# A Strand and a Helix Against an Acetyltransferase: Reading a Binder Design Run

Our site poses an awkward chemical problem: it is greasy and charged at once. One target strand offers an edge that another strand can pair with, its side chains alternating between acidic and greasy. Beside it lie helices where small greasy residues sit among arginines and a glutamate. A binder has to cover the grease, pair with the strand, and put each charge next to its opposite.

The target is an amino-acid N-acetyltransferase from Nocardia, an enzyme that transfers an acetyl group to an amino acid. Nothing here is measured: the structures are modelled, and binding effects are predictions judged from those modelled interfaces.

Target sequence: MTQQTEARAPELDSIVVAPMASTEDARAFKDLNLEWIEAFFSIEPADLVTLDNPQAIVDGGGEVLIARLDGVAVGCVALVQEHPGVFELSKMAVSPHTRGRGIGRIVLAAALERVRALGAQELFLASNARLASAVHLYEAMGFVHVPPSELPPSPYDRADVFMRYPLN

Starting binder, a 66-residue minibinder: SISVEVYEKGGLITVKVELEDEDGDGKPERRVLRVIFPSDESPESIASLALDLLDIFRDDFLRRRR

Co-folded model of the target and the binder:
Amino acid sequence: MTQQTEARAPELDSIVVAPMASTEDARAFKDLNLEWIEAFFSIEPADLVTLDNPQAIVDGGGEVLIARLDGVAVGCVALVQEHPGVFELSKMAVSPHTRGRGIGRIVLAAALERVRALGAQELFLASNARLASAVHLYEAMGFVHVPPSELPPSPYDRADVFMRYPLN
Amino acid sequence: SISVEVYEKGGLITVKVELEDEDGDGKPERRVLRVIFPSDESPESIASLALDLLDIFRDDFLRRRR
Repeated sequence: MTQQTEARAPELDSIVVAPMASTEDARAFKDLNLEWIEAFFSIEPADLVTLDNPQAIVDGGGEVLIARLDGVAVGCVALVQEHPGVFELSKMAVSPHTRGRGIGRIVLAAALERVRALGAQELFLASNARLASAVHLYEAMGFVHVPPSELPPSPYDRADVFMRYPLN
Repeated sequence: SISVEVYEKGGLITVKVELEDEDGDGKPERRVLRVIFPSDESPESIASLALDLLDIFRDDFLRRRR
């Protein structure tokens, strides 16, 4: 029997990015984000609002994306609609164990396409300079720094980097 | 070989990018990326994403081989 030599080899890397659809996805979103929040900062009240009920993001016209590598959740991002057509990219997280595999670039590319399909006229984010690799990724993908006066007020005390994506 | 597929199943659109090295080396290496959307995406957005994903995969694949 030579069936294995004629069959395709098993996938070496399988990356799936999809909208949050299950309680497992919601748990992964929370866990991935708690990892960087607790590593660099302290949990703020606005974090609990989002992480304890990510379905509210979807119900508000936004979206949550989960990236899985060989079935294991390794990345996520939220697109939060603050007002009609005004979106915030929030709660971007990538597992440290998968650094160098392009997970962040893939998740962000998918988010940028999704936010256009959701009708975005504005897309912004707030981050922190201590999250240097995230800020570098946003810069590489086309986000530009702006003064905080150009954006809605951030609910996070930790926010000190403010960026916008030029949709047009 | 390089393939890009776009298909709809169950109200979702999948963009699949696959890279497979079967030429001359004797050991297959396969990498697959699937990005899944609700079916409200425009054909132009899907095409743009497929090209972006192909570039990301190709860059990562070439980097690993070097």

In the starting model, the binder's third strand (roughly Lys27 to Pro38) pairs with the target strand from Glu11 to Ala18. The binder's single helix, from about Ser45 onward, lies against target residues such as Arg105, Ile106, Ala109 and Glu113. Each round changes the running best, and a variant replaces it only if it is predicted to bind better.

1. The first mutation is R31A, on the third strand. Introducing R31A into the binder is predicted to decrease its affinity for the target, so the starting design stays. Arg31 packs against the target's Asp13 and forms a salt bridge with it. Alanine is short and uncharged, so losing that charge pairing is a likely reason. The variant's own pose is too uncertain to show what Ala31 touches.

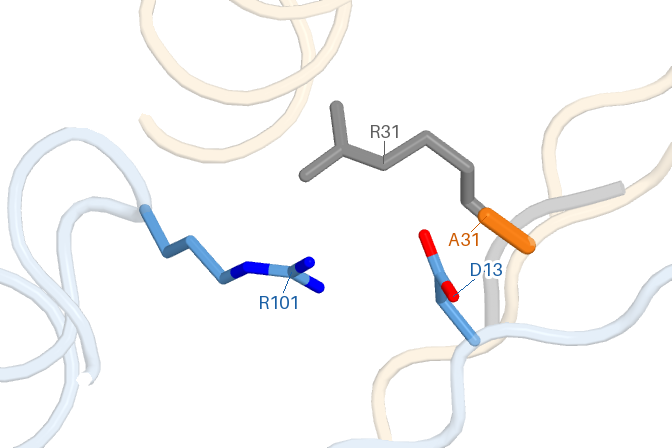
Close-up of R31A, old side chain gray and new one orange, with the target's Asp13 and Arg101 in blue. Each close-up shows one of several predicted models, with close polar atoms joined by dashes; some don't hold up in repeat predictions, and the text doesn't count them.

2. Next comes R31L + F37L, both on the third strand. The pair is predicted to weaken binding, and the running best is unchanged. Arg31 is the partner of the target's Asp13, while Phe37 packs on the target's Arg114. Leucine has bulk but no charge, so it cannot replace the salt bridge, which may explain the drop. With no dependable pose for the variant, the share owed to F37L stays open.

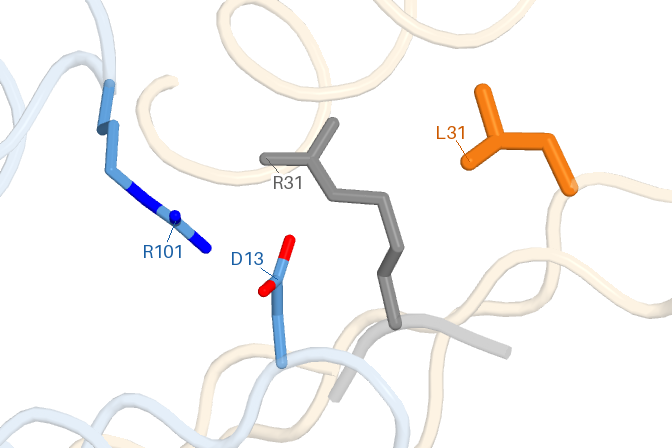
Close-up of R31L, laid onto the earlier design's pose, with the target's Asp13 and Arg101.

3. Now the helix, with D52T alone. The model says D52T strengthens the interface with the target, and this variant becomes the running best. Asp52 sits near the target's Glu113, negative beside negative. Thr52 is neutral and makes only slight contact with the target's Ala109. Relief from that repulsion is the likely gain, and since nothing else changes, the predicted benefit belongs to this mutation.

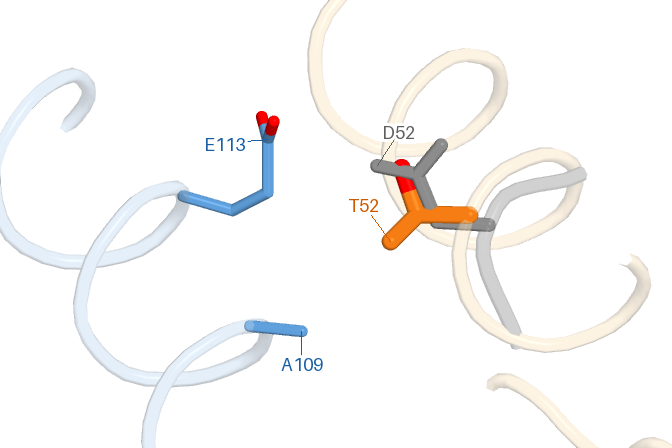
Close-up of D52T, with the target's Ala109 and Glu113.

4. This round joins E41L + S45K, one in the loop before the helix and one at the helix's start. Judged against the running best, the pair confers greatly diminished predicted binding, and it is dropped. Glu41 holds a salt bridge with the target's Arg114, which leucine cannot make; that is a plausible cause. Ser45 only grazes the target's Glu113. Lys45 might be expected to suit that glutamate, but the variant's contacts cannot be modelled reliably.

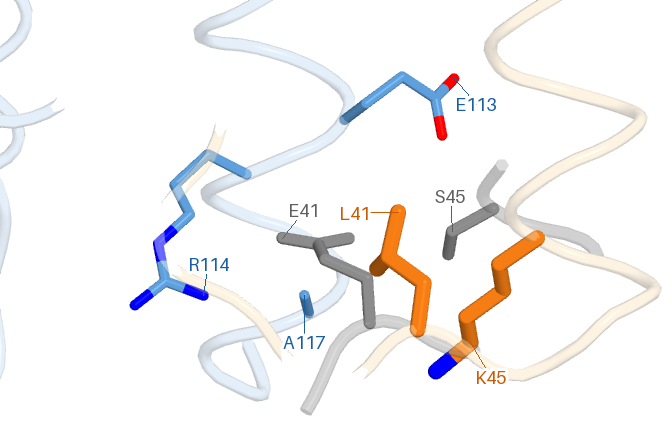
Close-up of E41L + S45K, laid onto the earlier design's pose, with the target's Glu113, Arg114 and Ala117.

5. Three neighbors on the third strand change together: E29D + R30E + R31Q. Introducing them into the binder is predicted to decrease its affinity for the target by a large margin, so the running best holds. Glu29 packs on the target's Leu12. Arg30 lies along the target's Arg8, Ala9 and Glu11, with a backbone hydrogen bond to Leu12, and Arg31 pairs with Asp13. The swaps strip positive charge from a strand facing acidic Glu11 and Asp13, a likely problem. No trustworthy new contacts emerge, and the three effects cannot be separated.

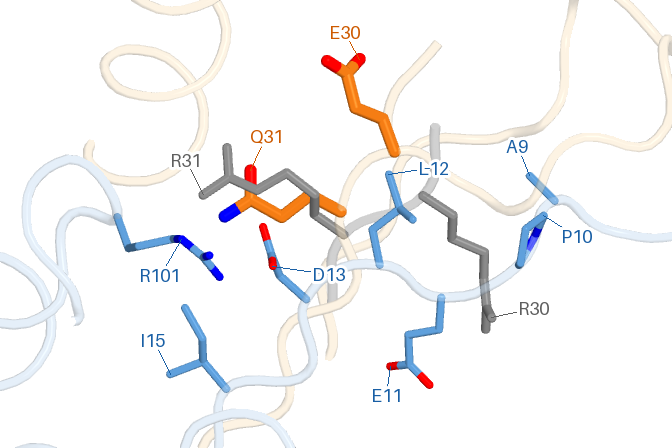
Close-up of R30E + R31Q, laid onto the earlier design's pose, with target residues including Arg8's neighbors Ala9 and Pro10, plus Glu11, Leu12 and Asp13.

6. Here the set is E29T + V35R + D55Q, two strand positions and one on the helix. Together they are predicted to weaken binding severely, and the running best remains. Glu29 packs on the target's Leu12, Val35 packs on its Val17, and Asp55 has no lasting contact. V35R looks the most suspect, because it brings a large charged group to a greasy neighbor. That is an inference, as the variant's placement is unclear.

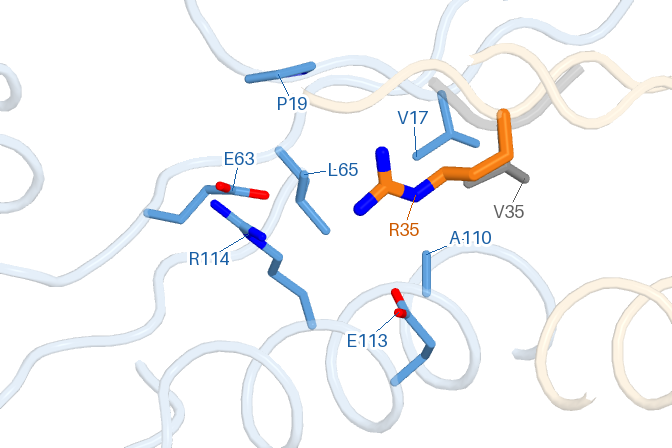
Close-up of V35R, with target residues including Val17, Glu63, Leu65, Ala110 and Arg114.

7. Next is L33Y + V35L + E41R, two strand mutations and one in the loop. The model says this trio weakens the interface with the target by a wide margin, and it is set aside. Leu33 packs on the target's Ile15 and Ile106, Val35 on its Val17, and Glu41 pairs with its Arg114. E41R would place positive near positive, a probable source of trouble. The new contacts are not resolved, so the two greasy positions may also contribute.

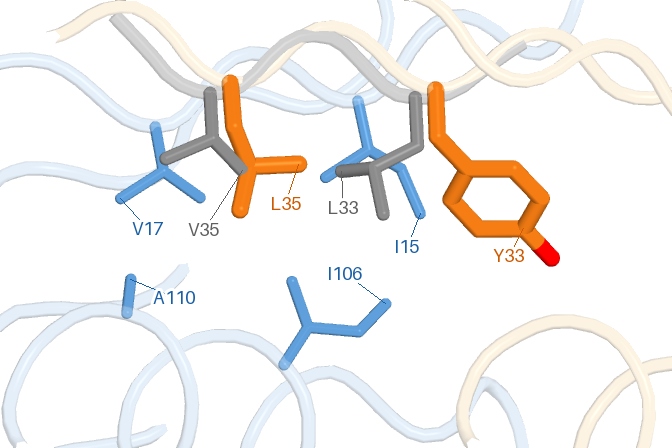
Close-up of L33Y + V35L, with the target's Ile15, Val17, Ile106 and Ala110.

8. R30Q + R64Q takes one arginine from the third strand and one from the far end of the helix. Judged against the running best, the pair confers far poorer predicted binding, and the design carried forward is unchanged. Arg30 packs along the target's Arg8, Ala9 and Glu11, though its charge matches that of Arg8. Arg64 makes a salt bridge with the target's Asp13. Neutral glutamine cannot form that bridge, which may account for part of the loss. The variant's pose is too unsure to say more.

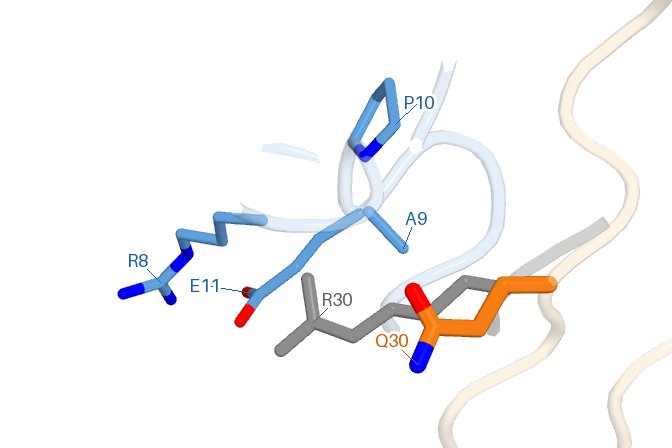
Close-up of R30Q, with the target's Arg8, Ala9, Pro10 and Glu11.

9. R30Q returns in new company: E18A + R30Q + R31L. Introducing this set into the binder is predicted to decrease its affinity for the target sharply, and the running best stands. Glu18, on the second strand, pairs with the target's Arg8, and Arg31 pairs with its Asp13. Alanine and leucine carry no charge, so both salt bridges should go, a reasonable explanation. No reliable contacts replace them in the model, and R30Q's own share is unknown.

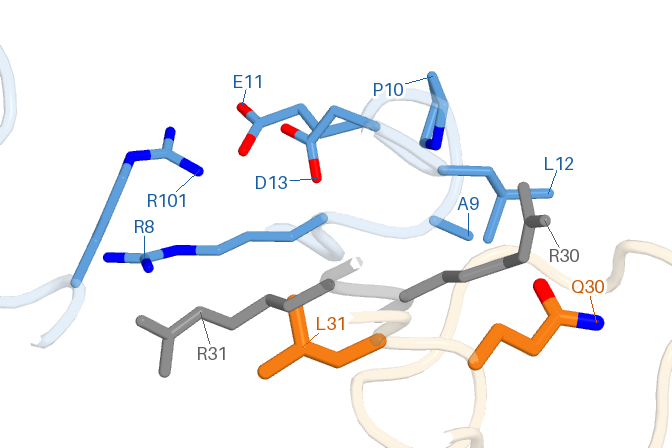
Close-up of R30Q + R31L, with target residues including Arg8, Glu11, Leu12, Asp13 and Arg101.

10. R34Y + L49S pairs a strand mutation with a helix one. Together they are predicted to weaken binding, so neither is kept. Tyr34 retains the backbone hydrogen bonds to the target's Ile15 and Val17 and the packing on Val16, but loses Arg34's salt bridge with Glu11. Ser49 hydrogen-bonds to the target's Glu113 yet gives up Leu49's contact with Ala109. Trading grease for a small polar group there may be costly. Elsewhere, Glu18 loses its salt bridge with the target's Arg8.

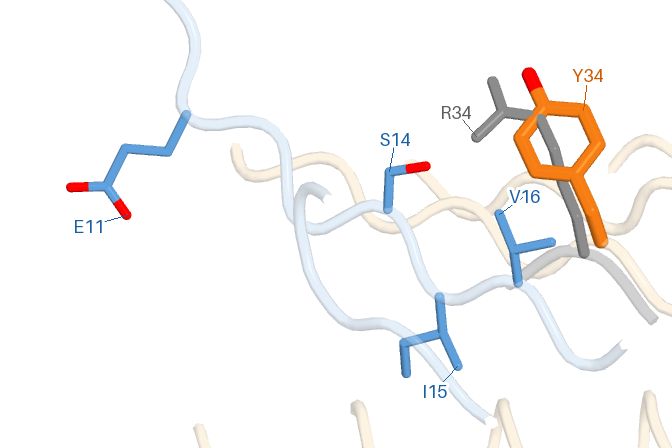
Close-up of R34Y, with the target's Glu11, Ser14, Ile15 and Val16.

11. Two aromatics arrive: E20Y on the second strand + F37W on the third. The model says they weaken the interface with the target, and the running best is retained. Trp37 still packs on the target's Ala110 and Arg114, and adds Leu65. Tyr20, however, touches nothing steadily, where Glu20 had a salt bridge with the target's Arg8. Glu18 loses its bridge to the same arginine. Lost charge pairing at Arg8 may outweigh the extra aromatic surface.

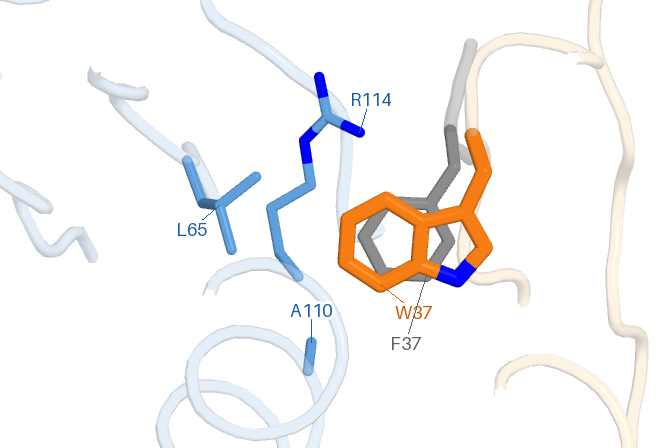
Close-up of F37W, with the target's Leu65, Ala110 and Arg114.

12. E29R + S48R adds an arginine to the strand and another to the helix. Judged against the running best, the pair confers improved predicted binding, and both mutations are carried forward. Arg29 packs on the target's Leu12, just as Glu29 did. Arg48 replaces a hydrogen bond to the target's Glu113 with a salt bridge and closer packing, though it also sits near the like-charged Arg116. The new opposite-charge pairing is a likely contributor, but the round does not isolate it.

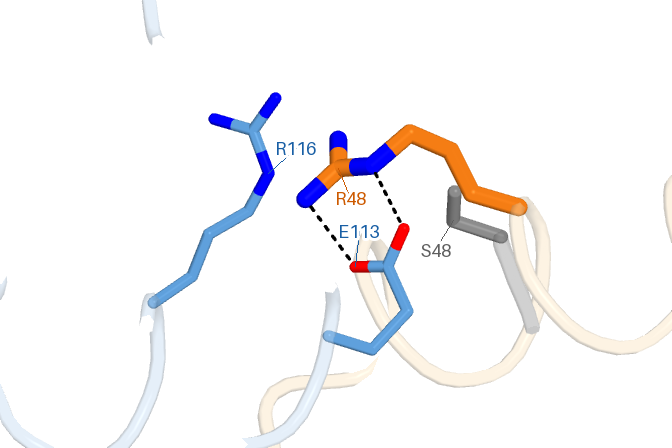
Close-up of S48R, with the target's Glu113 and Arg116.

13. L12Y + L33I + R34T spans the second and third strands. Introducing the trio into the binder is predicted to increase its affinity for the target, and it becomes the running best. Position 12 has no steady contact before or after. Ile33 keeps the target's Ile106 but lets go of Ile15. Thr34 keeps its backbone hydrogen bonds to Ile15 and Val17 and its packing on Val16, without Arg34's salt bridge to Glu11. Arg30 also loses contacts with Glu11 and Leu12. These contacts do not explain the gain.

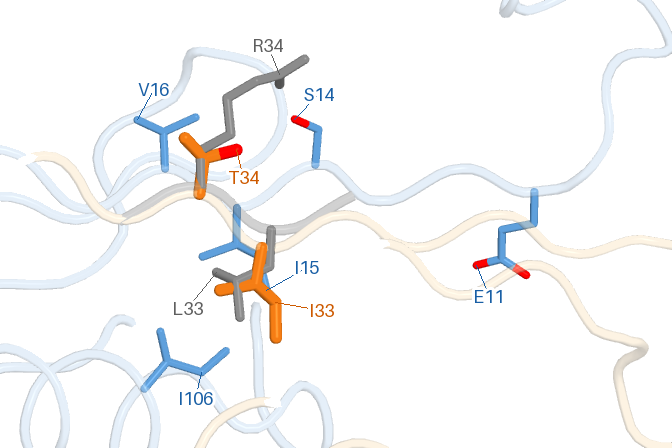
Close-up of L33I + R34T, with the target's Glu11, Ser14, Ile15, Val16 and Ile106.

14. P28S + R29K + L53A alters two strand positions and one on the helix. The set is predicted to have about no effect on binding, and the running best is kept. Pro28 packs on the target's Pro10; Ser28 instead makes a backbone hydrogen bond with Glu11. Lys29 packs on Glu11, where Arg29 had only a light touch. Ala53 loses Leu53's packing on Ile106, as expected of a smaller side chain, while Val35 gains contact there. Gains and losses may simply offset.

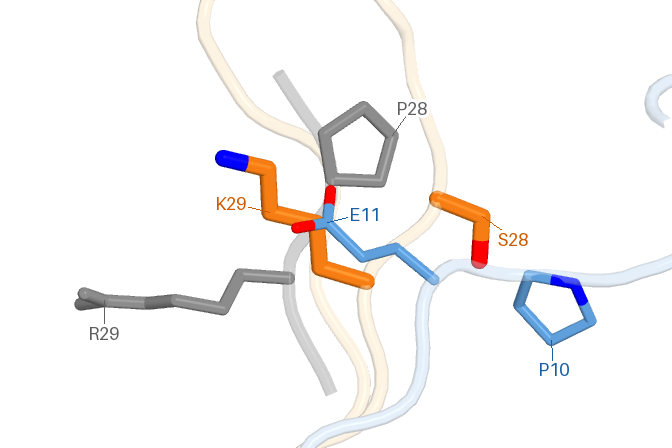
Close-up of P28S + R29K, with the target's Pro10 and Glu11.

15. K27R + P28D stays at the beginning of the third strand. The model says it leaves the interface with the target essentially intact, and the running best does not change. Position 27 reaches no target residue steadily as lysine or as arginine. Asp28 loses Pro28's packing on the target's Pro10 and finds no substitute. That contact therefore seems to carry little weight.

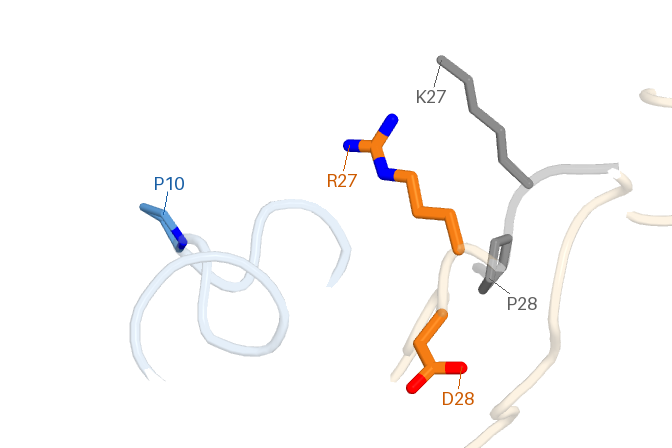
Close-up of K27R + P28D, with the target's Pro10.

16. V35F + L49H changes one greasy position on the strand and one on the helix. Judged against the running best, the pair confers diminished predicted binding, and it is not adopted. Phe35 still packs on the target's Val17 and Ala110. His49 gains a hydrogen bond to Arg114 but leaves Ala109. Meanwhile Phe37 loses contact with the target's Ala110 and Glu113. The larger side chain at 35 may be disturbing its surroundings, though L49H could matter as much.

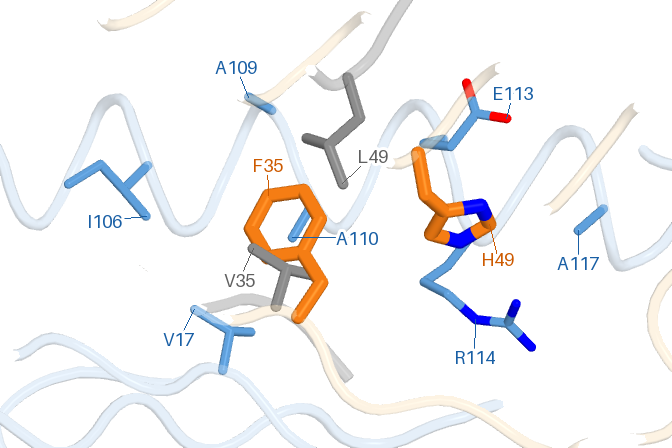
Close-up of V35F + L49H, with target residues including Val17, Ala109, Ala110, Glu113 and Arg114.

17. I56V is a lone helix mutation. Introducing it into the binder is predicted to leave its affinity for the target about unchanged, so the running best stays. Ile56 packs on the target's Arg105 and Ile106, and Val56 touches the same two. Valine is only slightly smaller and just as greasy, which fits the result.

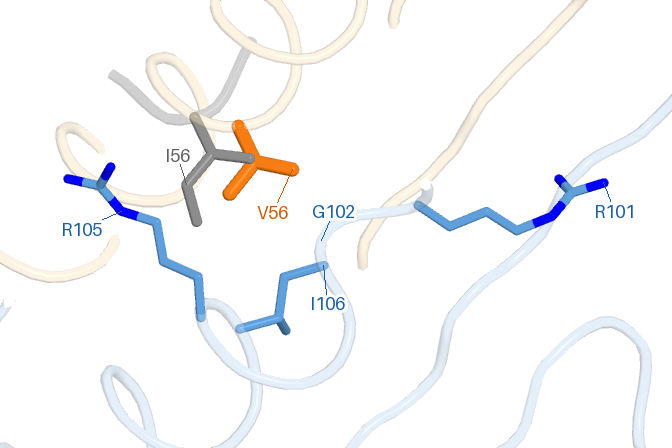
Close-up of I56V, with the target's Arg101, Gly102, Arg105 and Ile106.

18. I56V now comes with two others: V32P + R48G + I56V. The combination is predicted to weaken binding, and it is not carried forward. Pro32 keeps a backbone hydrogen bond to the target's Ile15 but loses the one to Asp13. Gly48 has no side chain to hold Arg48's salt bridge with Glu113, a likely cost. Since I56V alone changes little, suspicion falls on V32P, R48G or both.

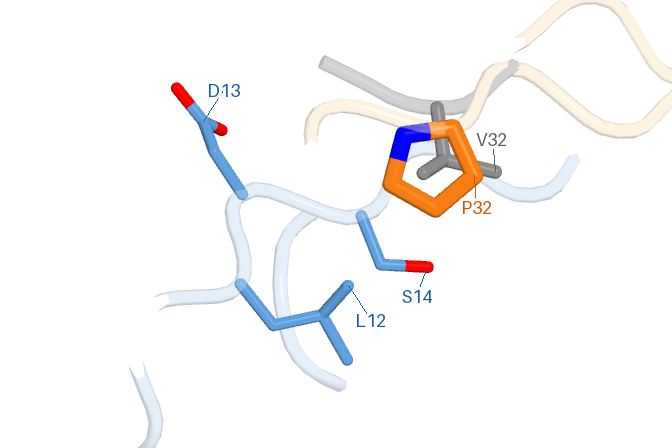
Close-up of V32P, with the target's Leu12, Asp13 and Ser14.

The overall best is therefore the design from round 13, carrying L12Y, E29R, L33I, R34T, S48R and D52T. It is predicted to bind far better than the starting design, and its modelled interface is a confident one.

Final binder: SISVEVYEKGGYITVKVELEDEDGDGKPRRRVITVIFPSDESPESIARLALTLLDIFRDDFLRRRR

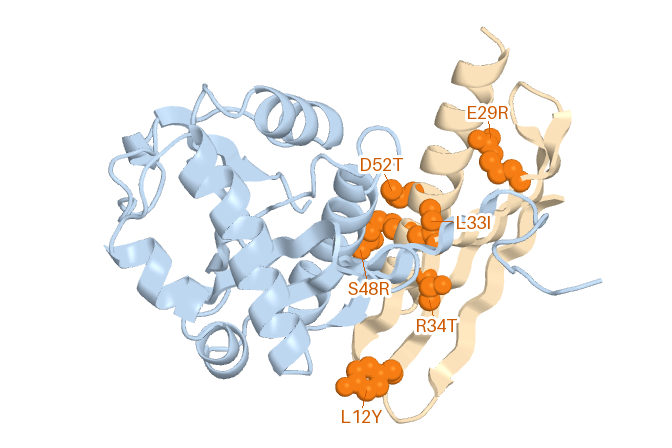
The whole final complex, target pale blue and binder pale orange, with the side chains that differ from the start as orange spheres.

What does this target want from a binder? The predictions favor a third strand that pairs with the target strand, with backbone hydrogen bonds from Arg30, Val32, Thr34 and Ile36. Between them, position 33 wants a greasy side chain: isoleucine is in the final design, while tyrosine appears only in a losing set. Position 35 seems to want valine, since arginine, leucine and phenylalanine all come in losing sets, though never alone. Phe37 is likewise best left as it is.

Charge needs matching by location. Near the target's Glu113, the predictions favor neutral Thr52, the one gain pinned to a single mutation, and probably positive Arg48. Near the target's Arg114, they favor an acid at 41; leucine and arginine there both sit in heavily losing sets. Arg31 deserves caution too: losing it alone hurts in round 1, although its bridge to Asp13 is absent from the final model. Changes to Arg30 also fare badly, always in company.

On the helix, Leu49 suits the target's Ala109 better than serine or histidine seems to, again with partners clouding the verdict. Position 56 accepts isoleucine or valine, and position 28 looks tolerant.

So avoid acids beside Glu113, positive charge beside Arg114, and large or charged groups at position 35. And keep round 13 in mind: a mutation set can be predicted to help even when its visible contacts suggest otherwise.